The target is a DUF6082 family protein from Streptomyces.

Target sequence: MELDETALRRTSLAHQQRMHWELLTRALDDPSLAEVMDPYDKGIPAERRRQFIYANAWYVYLYHVHQAGLVSRDELYAALREYFQSPIFREYWEASRHMRASLDADSAEARMGRMVDGLVEDIDAADTDEWWVVGTPPSD

Starting binder sequence: MRERVKRLFFELKRRSPDAVLMMMNRKGEVAIHIVKENFDFTVPRLNLEEAEEFLRRKLEEAR

Predicted structure:
Amino acid sequence: MELDETALRRTSLAHQQRMHWELLTRALDDPSLAEVMDPYDKGIPAERRRQFIYANAWYVYLYHVHQAGLVSRDELYAALREYFQSPIFREYWEASRHMRASLDADSAEARMGRMVDGLVEDIDAADTDEWWVVGTPPSD
Amino acid sequence: MRERVKRLFFELKRRSPDAVLMMMNRKGEVAIHIVKENFDFTVPRLNLEEAEEFLRRKLEEAR
Repeated sequence: MELDETALRRTSLAHQQRMHWELLTRALDDPSLAEVMDPYDKGIPAERRRQFIYANAWYVYLYHVHQAGLVSRDELYAALREYFQSPIFREYWEASRHMRASLDADSAEARMGRMVDGLVEDIDAADTDEWWVVGTPPSD
Repeated sequence: MRERVKRLFFELKRRSPDAVLMMMNRKGEVAIHIVKENFDFTVPRLNLEEAEEFLRRKLEEAR
């Protein structure tokens, strides 16, 4: 009984995520539809705001697959670190800061957001010295 | 000393319930990224001697 309920919940979540992705894809393809769900400051160019909508879709997707137990915390952190190597992804993060400020501070989503704040600071603090992840040879 | 620090890190990664990642640079600086289950996040930035001591202490905590 417990296993059946878990399977139904996971199947329902997968369908919901697919539907959400289809809606986002339509908005990304049509600027007029993107304006309906575009929460970003209009001082930001429309193309960049669509890029932020796309970045947010990837961020929210990763959060949800981790919460569903489909990726480990190691995998989550590694993926976030990869995403935030993109300067546009870091711009998205700053542009969306005030939207995240309304989250319950004790929620998992808010805590993950603060972890990403620290991750972005670490990436931004990288100076002229090359840093590498241990387990990968430097500059090979 | 780098090799000792690397060996300690891999042992910690194997034993720790936390998600851990270590970065190094050519100056001998080390950044250890620690992500707890509740997403509490710290990045101690250490020299090699400090990193060895830190990792040994964390291994004791992970026992």

All structures and outcomes here come from a prediction model rather than from measurement, and real binding may differ.

The first design makes the binder replacements Arg2→Lys/Lys13→His/Ala19→Val/Phe39→Leu. Compared with the starting sequence, it is probably the stronger binder. Lys2, in the first helix, gains a salt bridge to the target's Glu130, while positions 13 and 19 let go of the target's Asp74. Leu39, on the third strand, keeps phenylalanine's contacts with His66, Leu76 and Met112 of the target, but not Arg111 or Met115.

The whole binder also shifts, giving up a backbone hydrogen bond to the target's Val134 and bringing its own Asp18 into a salt bridge with the target's Arg73. No single replacement can take the credit, and all four enter the baseline, the design to beat.

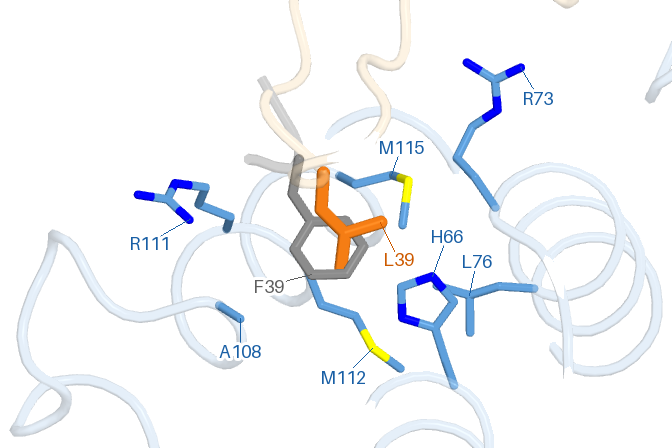
Phe39→Leu near the target's His66, Leu76 and Met112, with the old side chain in gray, the new one in orange and target residues in blue. In every panel, a dashed line is a polar contact in that particular model; the description keeps to bonds found in a majority of the models.

Met23→Phe/Arg45→Leu appears, in the model, to compromise binding. On the first strand, Phe23 keeps methionine's contacts with the target's Asp122 and Ala126 and adds Trp131. But Arg45, in a loop, formed salt bridges with the target's Glu121 and Asp122, and leucine makes no lasting contact. Losing a positive charge beside that acidic pair plausibly outweighs the extra packing. The baseline stays.

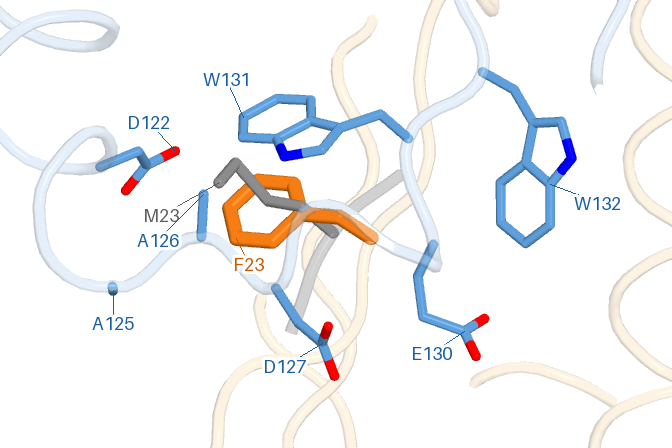
Met23→Phe beside the target's Asp122, Ala126 and Trp131.

My guess from the prediction is that Arg26→Met greatly weakens binding. The model can no longer place the binder with confidence. In the baseline, this loop arginine hydrogen-bonds to the backbone of the target's Asp124 and Ala126, and its own backbone bonds to Ala125. Methionine has no side-chain hydrogen bond donors, so it probably cannot hold the carbonyls exposed where the target's helix ends. Since this replacement comes alone, it makes a strong case for keeping Arg26.

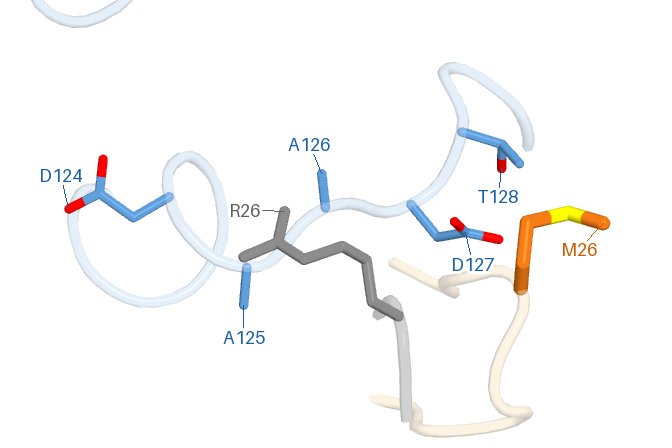
Arg26→Met overlaid on the baseline pose, near the target's Asp124, Ala125, Ala126 and Asp127.

Against the baseline, Val20→Ile/Leu39→Ile/Asp40→Gln/Phe41→Tyr is predicted to be a much weaker binder, with no reliable pose. Three of these replacements fall on the third strand, where Leu39 and Phe41 cover a largely hydrophobic target surface including Leu76, Met112 and Met115, and Asp40 pairs with the target's Arg111. Glutamine removes that charge, while branching near the backbone at 39 and a hydroxyl at 41 may disturb the fit. Val20, which rests on the target's Tyr77, grows as well, so the cause remains open.

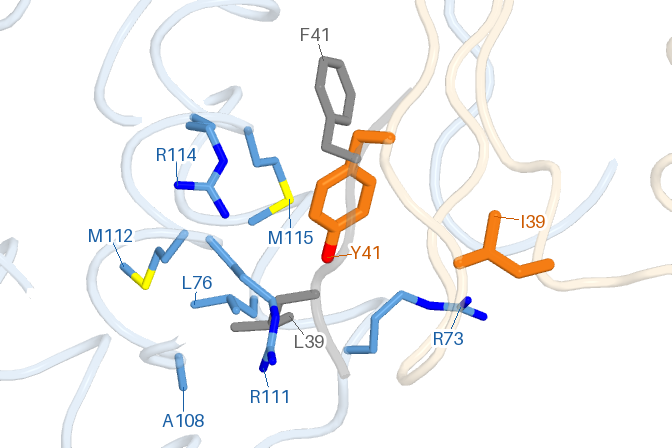
Leu39→Ile and Phe41→Tyr overlaid on the baseline pose, with the target's Leu76, Arg111, Met112 and Met115.

Lys6→Ile/Asp18→Tyr/Leu21→Phe/Met23→Ile appears to compromise predicted binding severely, leaving the binder's position uncertain. Tyrosine cannot reproduce the salt bridge from Asp18 to the target's Arg73, and phenylalanine at 21 may crowd the target's Tyr77. The other two replacements alter side chains that touched the target's Trp131, Asp122 and Ala126. Any of the four could be responsible, and none is kept.

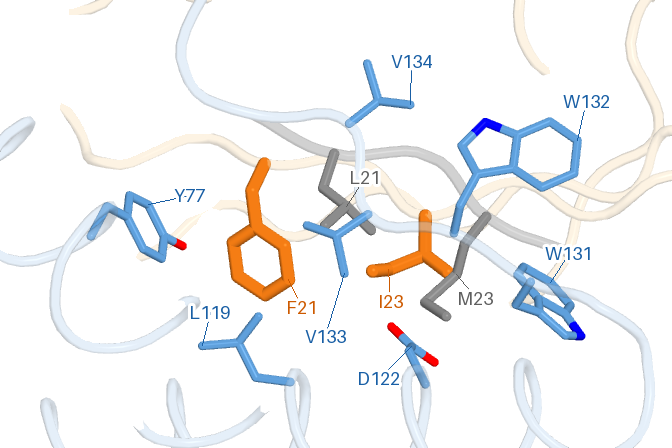
Leu21→Phe and Met23→Ile among the target's Tyr77, Asp122 and Trp131.

I would expect Asn25→Asp/Glu37→Met to weaken binding sharply, and the model finds no convincing arrangement for it. Asn25 sits against the target's Ala125, in a stretch rich in acidic residues, where an added negative charge could be repelled. Methionine at loop position 37 also removes a salt bridge to the target's Arg73. Both replacements seem to worsen the charge match, and the baseline is unchanged.

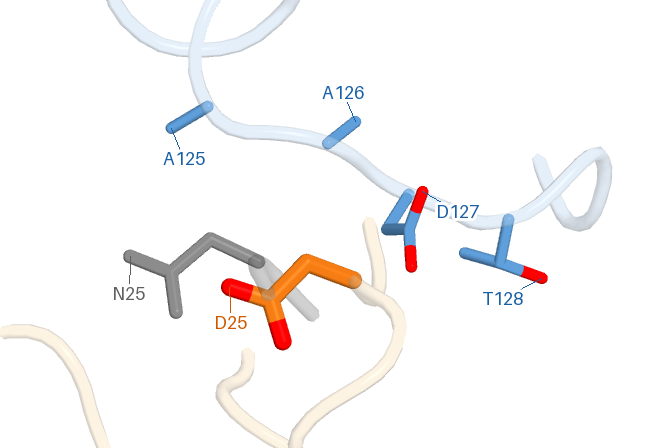
Asn25→Asp near the target's Ala125, Ala126 and Asp127.

His33→Arg/Asn38→Trp is probably a far weaker binder than the baseline, with no dependable pose. His33, on the second strand, hydrogen-bonds to both Tyr77 and Asp122 of the target and lies against Leu119. Arginine could pair with an aspartate, but may be too long to bridge those partners. Asn38 bonds to the target's Arg111 through its backbone, and a bulky tryptophan might distort that loop. The two effects cannot be separated.

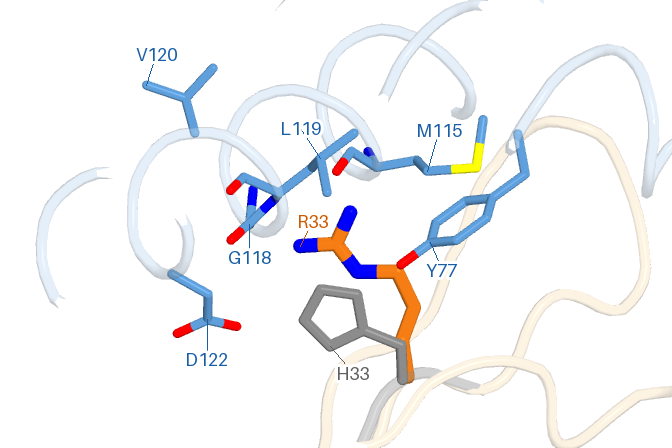
His33→Arg overlaid on the baseline pose, with the target's Tyr77, Leu119 and Asp122.

According to the model, His13→Arg/Val20→Ala/Leu21→Phe/Asp40→Leu badly compromises binding, again without a trustworthy pose. His13 had no stable contact to lose. Val20 and Leu21, however, both touch the target's Tyr77, and one shrinks while the other grows. Asp40 also gives up the charge that paired it with the target's Arg111. Phenylalanine at 21 and a neutral residue at 40 have both appeared in earlier setbacks, which makes them suspects without proving either harmful.

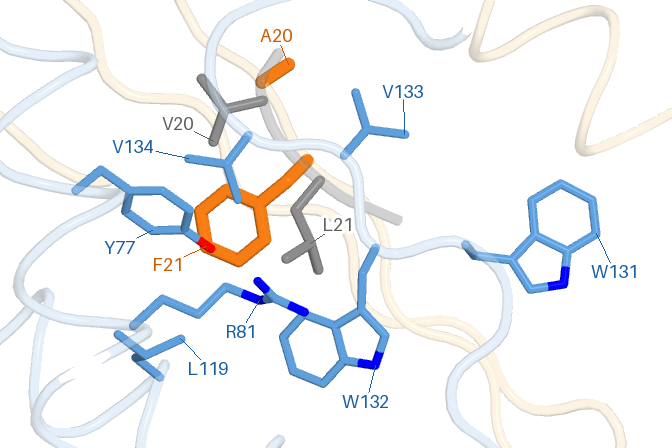
Leu21→Phe and Val20→Ala overlaid on the baseline pose, near the target's Tyr77, Arg81 and Val133.

My reading is that Lys6→Trp/Met23→Leu/Arg26→Glu/Lys36→Tyr greatly weakens predicted binding. The binder finds no well-defined position. Lys6 and Met23 made packing contacts and Lys36 only grazed the target, but the likeliest explanation lies at 26. Replacing that arginine was already costly by itself, and glutamate would bring a negative charge to the target's backbone carbonyls and nearby Asp127. The baseline holds.

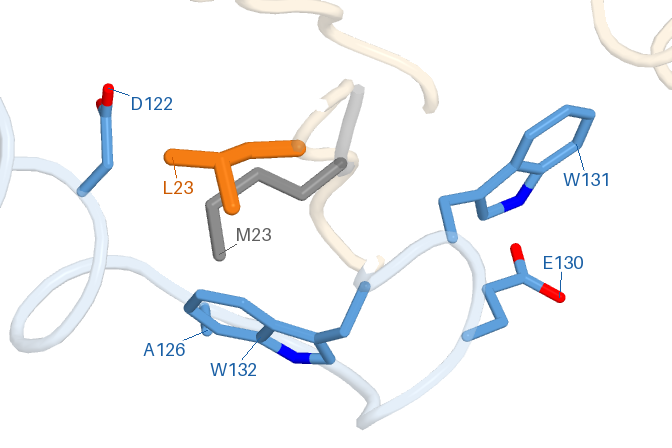
Met23→Leu overlaid on the baseline pose, with the target's Asp122, Ala126 and Trp131.

Next to the baseline, Lys6→Gly/Phe41→Tyr is likely a much weaker binder. Glycine loses lysine's contact with the target's Trp131, only brushes Trp132, and may loosen the binder's first helix. Tyr41 still lies on the target's Met115 and Gly118, though its hydroxyl may suit that nonpolar spot poorly. Elsewhere, the binder's Met23, His33 and Arg45 each lose some packing, suggesting that the interface as a whole sits less snugly. Neither replacement is kept.

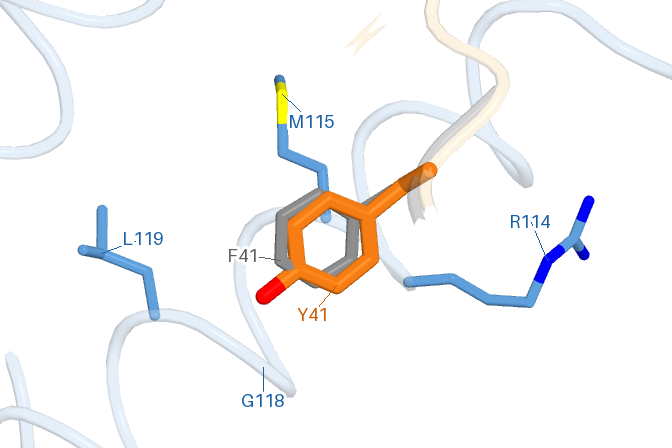
Phe41→Tyr beside the target's Met115 and Gly118.

In the prediction, Met23→Ile/Met24→Pro appears to boost binding. Ile23 keeps the contact with the target's Ala126 but leaves Asp122, which the binder's Ala31 now touches. Pro24 preserves a backbone hydrogen bond to the target's Asp127 and adds packing against Trp131. Swapping two flexible methionines for more constrained residues may help hold the first strand in shape against the target's loop.

Both replacements join the baseline. Ile23 was also part of an earlier design that fared very poorly, a reminder that a group's result says little about each member.

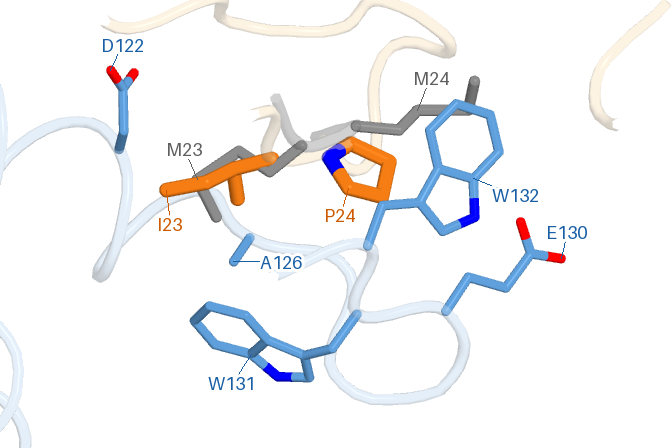
Met24→Pro and Met23→Ile near the target's Asp122, Ala126 and Trp131.

I expect from the model that Leu21→Ala strengthens binding. In the current baseline, Leu21 touches the target's Tyr77, Arg81 and Val133. Alanine keeps Tyr77 and Val133 and no longer reaches Arg81. Less contact can be an improvement if space is tight, and a methyl group may let the strand settle more comfortably. That reading also fits the two poor designs with phenylalanine here. Ala21 is carried forward.

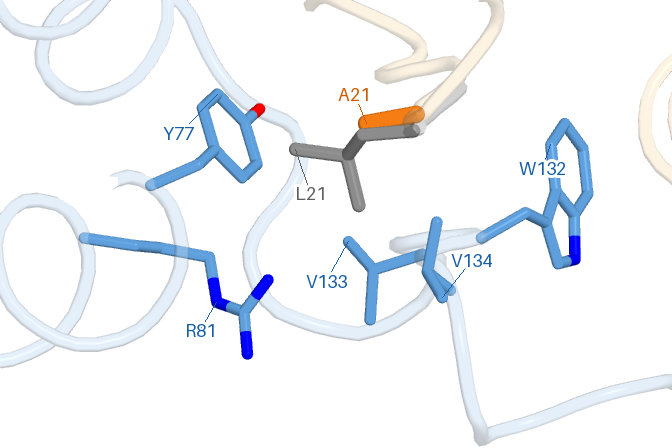
Leu21→Ala among the target's Tyr77, Arg81 and Val133.

Lys2→Glu/Lys6→His/Phe9→Leu/Lys36→Gln is probably a weaker binder than the new baseline. Reversing the charge at 2 breaks the salt bridge with the target's Glu130, and His6 loses lysine's contact with the target's Trp132. New packing, of Glu2 on that tryptophan and Leu9 on the target's Val134, apparently does not compensate. Position 36 stays at the fringe. Removing three lysines may be a poor trade against such an acidic target, and the baseline stands.

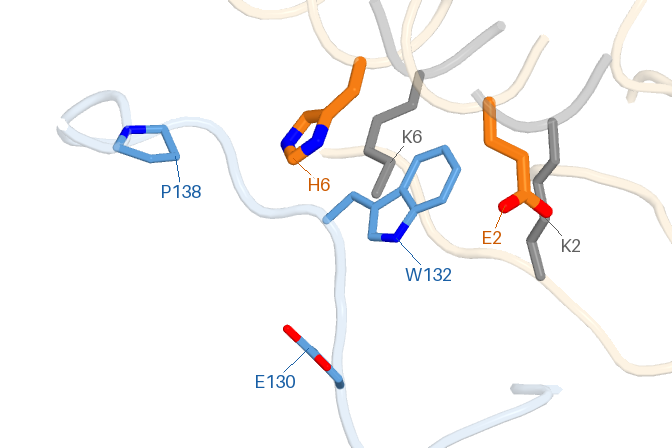
Lys6→His and Lys2→Glu near the target's Glu130 and Trp132.

Met22→Leu/Asn25→Leu appears to be about neutral for modelled binding. Leu22 loses methionine's packing on the target's Trp132 but retains the backbone hydrogen bond to it. Leu25 rests on the target's Ala125 as asparagine did, suggesting that the amide is dispensable. The binder's Arg26 gains contact with the target's Asp127, while Ala31 loses its contact with Asp122. With no clear gain, the baseline remains.

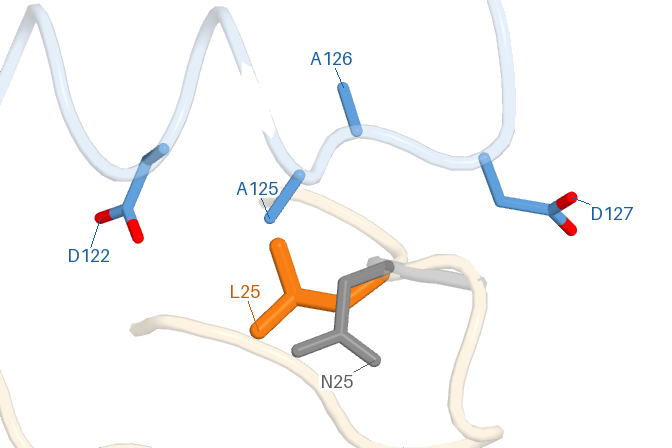
Asn25→Leu beside the target's Ala125, Ala126 and Asp127.

My guess, given the prediction, is that Lys2→Leu/Phe10→Tyr/Ala31→Leu/Asn38→Asp weakens binding drastically. No credible pose emerges. Leucine at 2 forfeits the salt bridge to the target's Glu130. Phe10 nestles against the target's Trp132, Pro137 and Pro138, where a hydroxyl may be unwelcome, and leucine at 31 may crowd the target's Asp122. Asp38 changes the charge of the loop that bonds to the target's Arg111. The blame cannot be assigned, and all four are dropped.

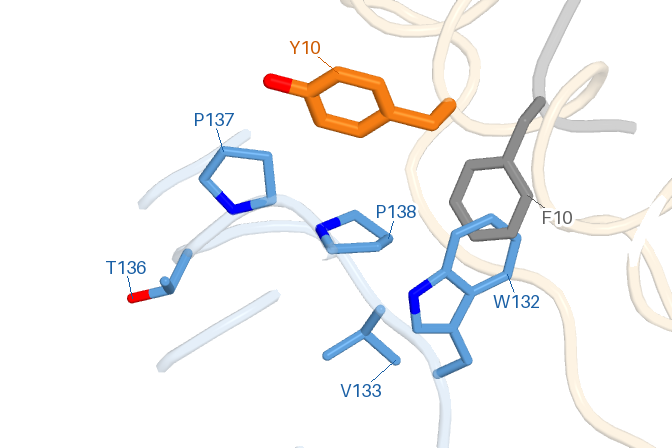
Phe10→Tyr among the target's Trp132, Pro137 and Pro138.

Relative to the baseline, Met22→Leu/Val43→Ile is expected to be the weaker binder. Leu22 again keeps its backbone bond to the target's Trp132 while losing the packing, and Ala31 again parts from the target's Asp122. In the loop after the third strand, Val43 only skimmed that aspartate, whereas isoleucine reaches the target's Gly118. Because Leu22 was tolerated in another pairing, suspicion leans toward Ile43. The baseline is retained.

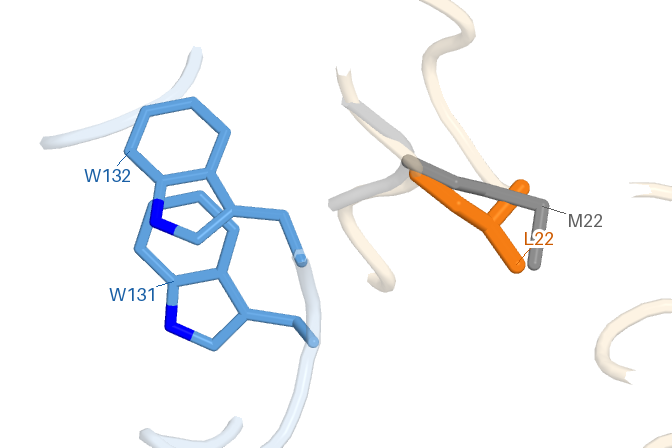
Met22→Leu beside the target's Trp131 and Trp132.

Asp40→Ser/Val43→Ile also appears to compromise computed binding. By now Asp40 has only a glancing contact with the target's Arg111, and serine is no different. Ile43 once more meets the target's Gly118. The contacts do not explain the decline, although both designs with Ile43 fall short, hinting that its extra bulk is unhelpful. Neither replacement is kept.

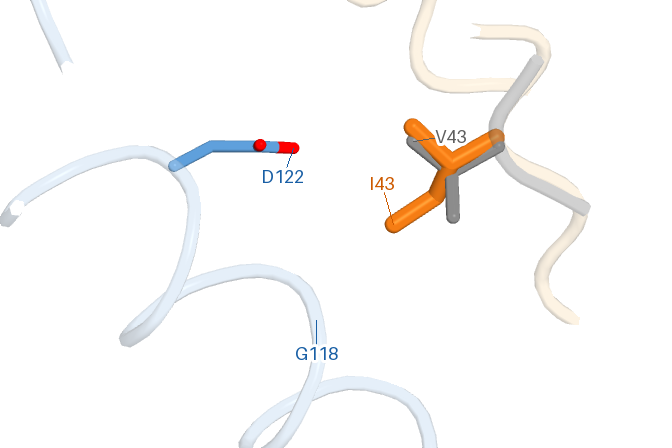
Val43→Ile near the target's Gly118 and Asp122.

The best design overall carries Arg2→Lys/Lys13→His/Ala19→Val/Leu21→Ala/Met23→Ile/Met24→Pro/Phe39→Leu. It is predicted to bind far better than the starting sequence, with a confidently modelled interface.

Final binder sequence: MKERVKRLFFELHRRSPDVVAMIPNRKGEVAIHIVKENLDFTVPRLNLEEAEEFLRRKLEEAR

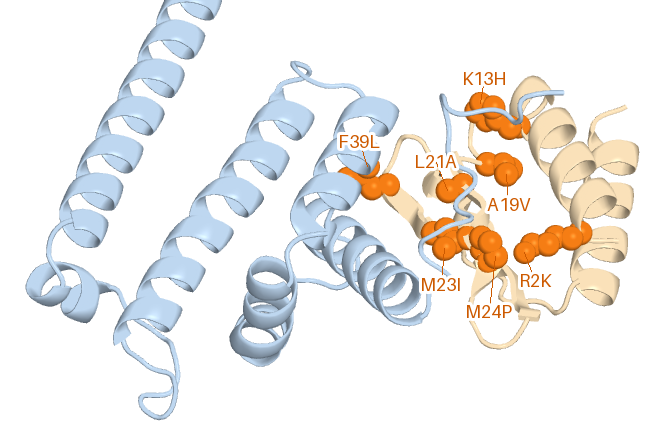
The final complex, with the target in pale blue, the binder in pale orange and side chains that differ from the start as orange spheres.

The predictions favor a binder whose first strand follows the target's loop, with backbone hydrogen bonds from positions 20, 22 and 24 to the target's Val134, Trp132 and Asp127. That strand does best with a small alanine at 21 and the constrained pair Ile23 and Pro24. Nonpolar side chains cover the surfaces on either side: Phe10 on the target's Trp132, Pro137 and Pro138, and Val35, Leu39 and Phe41 around the target's Met115.

Among polar residues, the clearest preference is for Arg26 at the end of the target's helix. The favored design also keeps His33 between the target's Tyr77 and Asp122, positive charges at 2 and 45 facing the target's Glu130, Glu121 and Asp122, and acidic residues at 18 and 37 facing its Arg73.

The predictions argue most directly against replacing Arg26. More tentatively, since these replacements came in groups, they discourage removing the salt bridges, adding negative charge near the target's acidic loop, putting tyrosine at 10 or 41, and enlarging the side chains at 21, 31 or 43.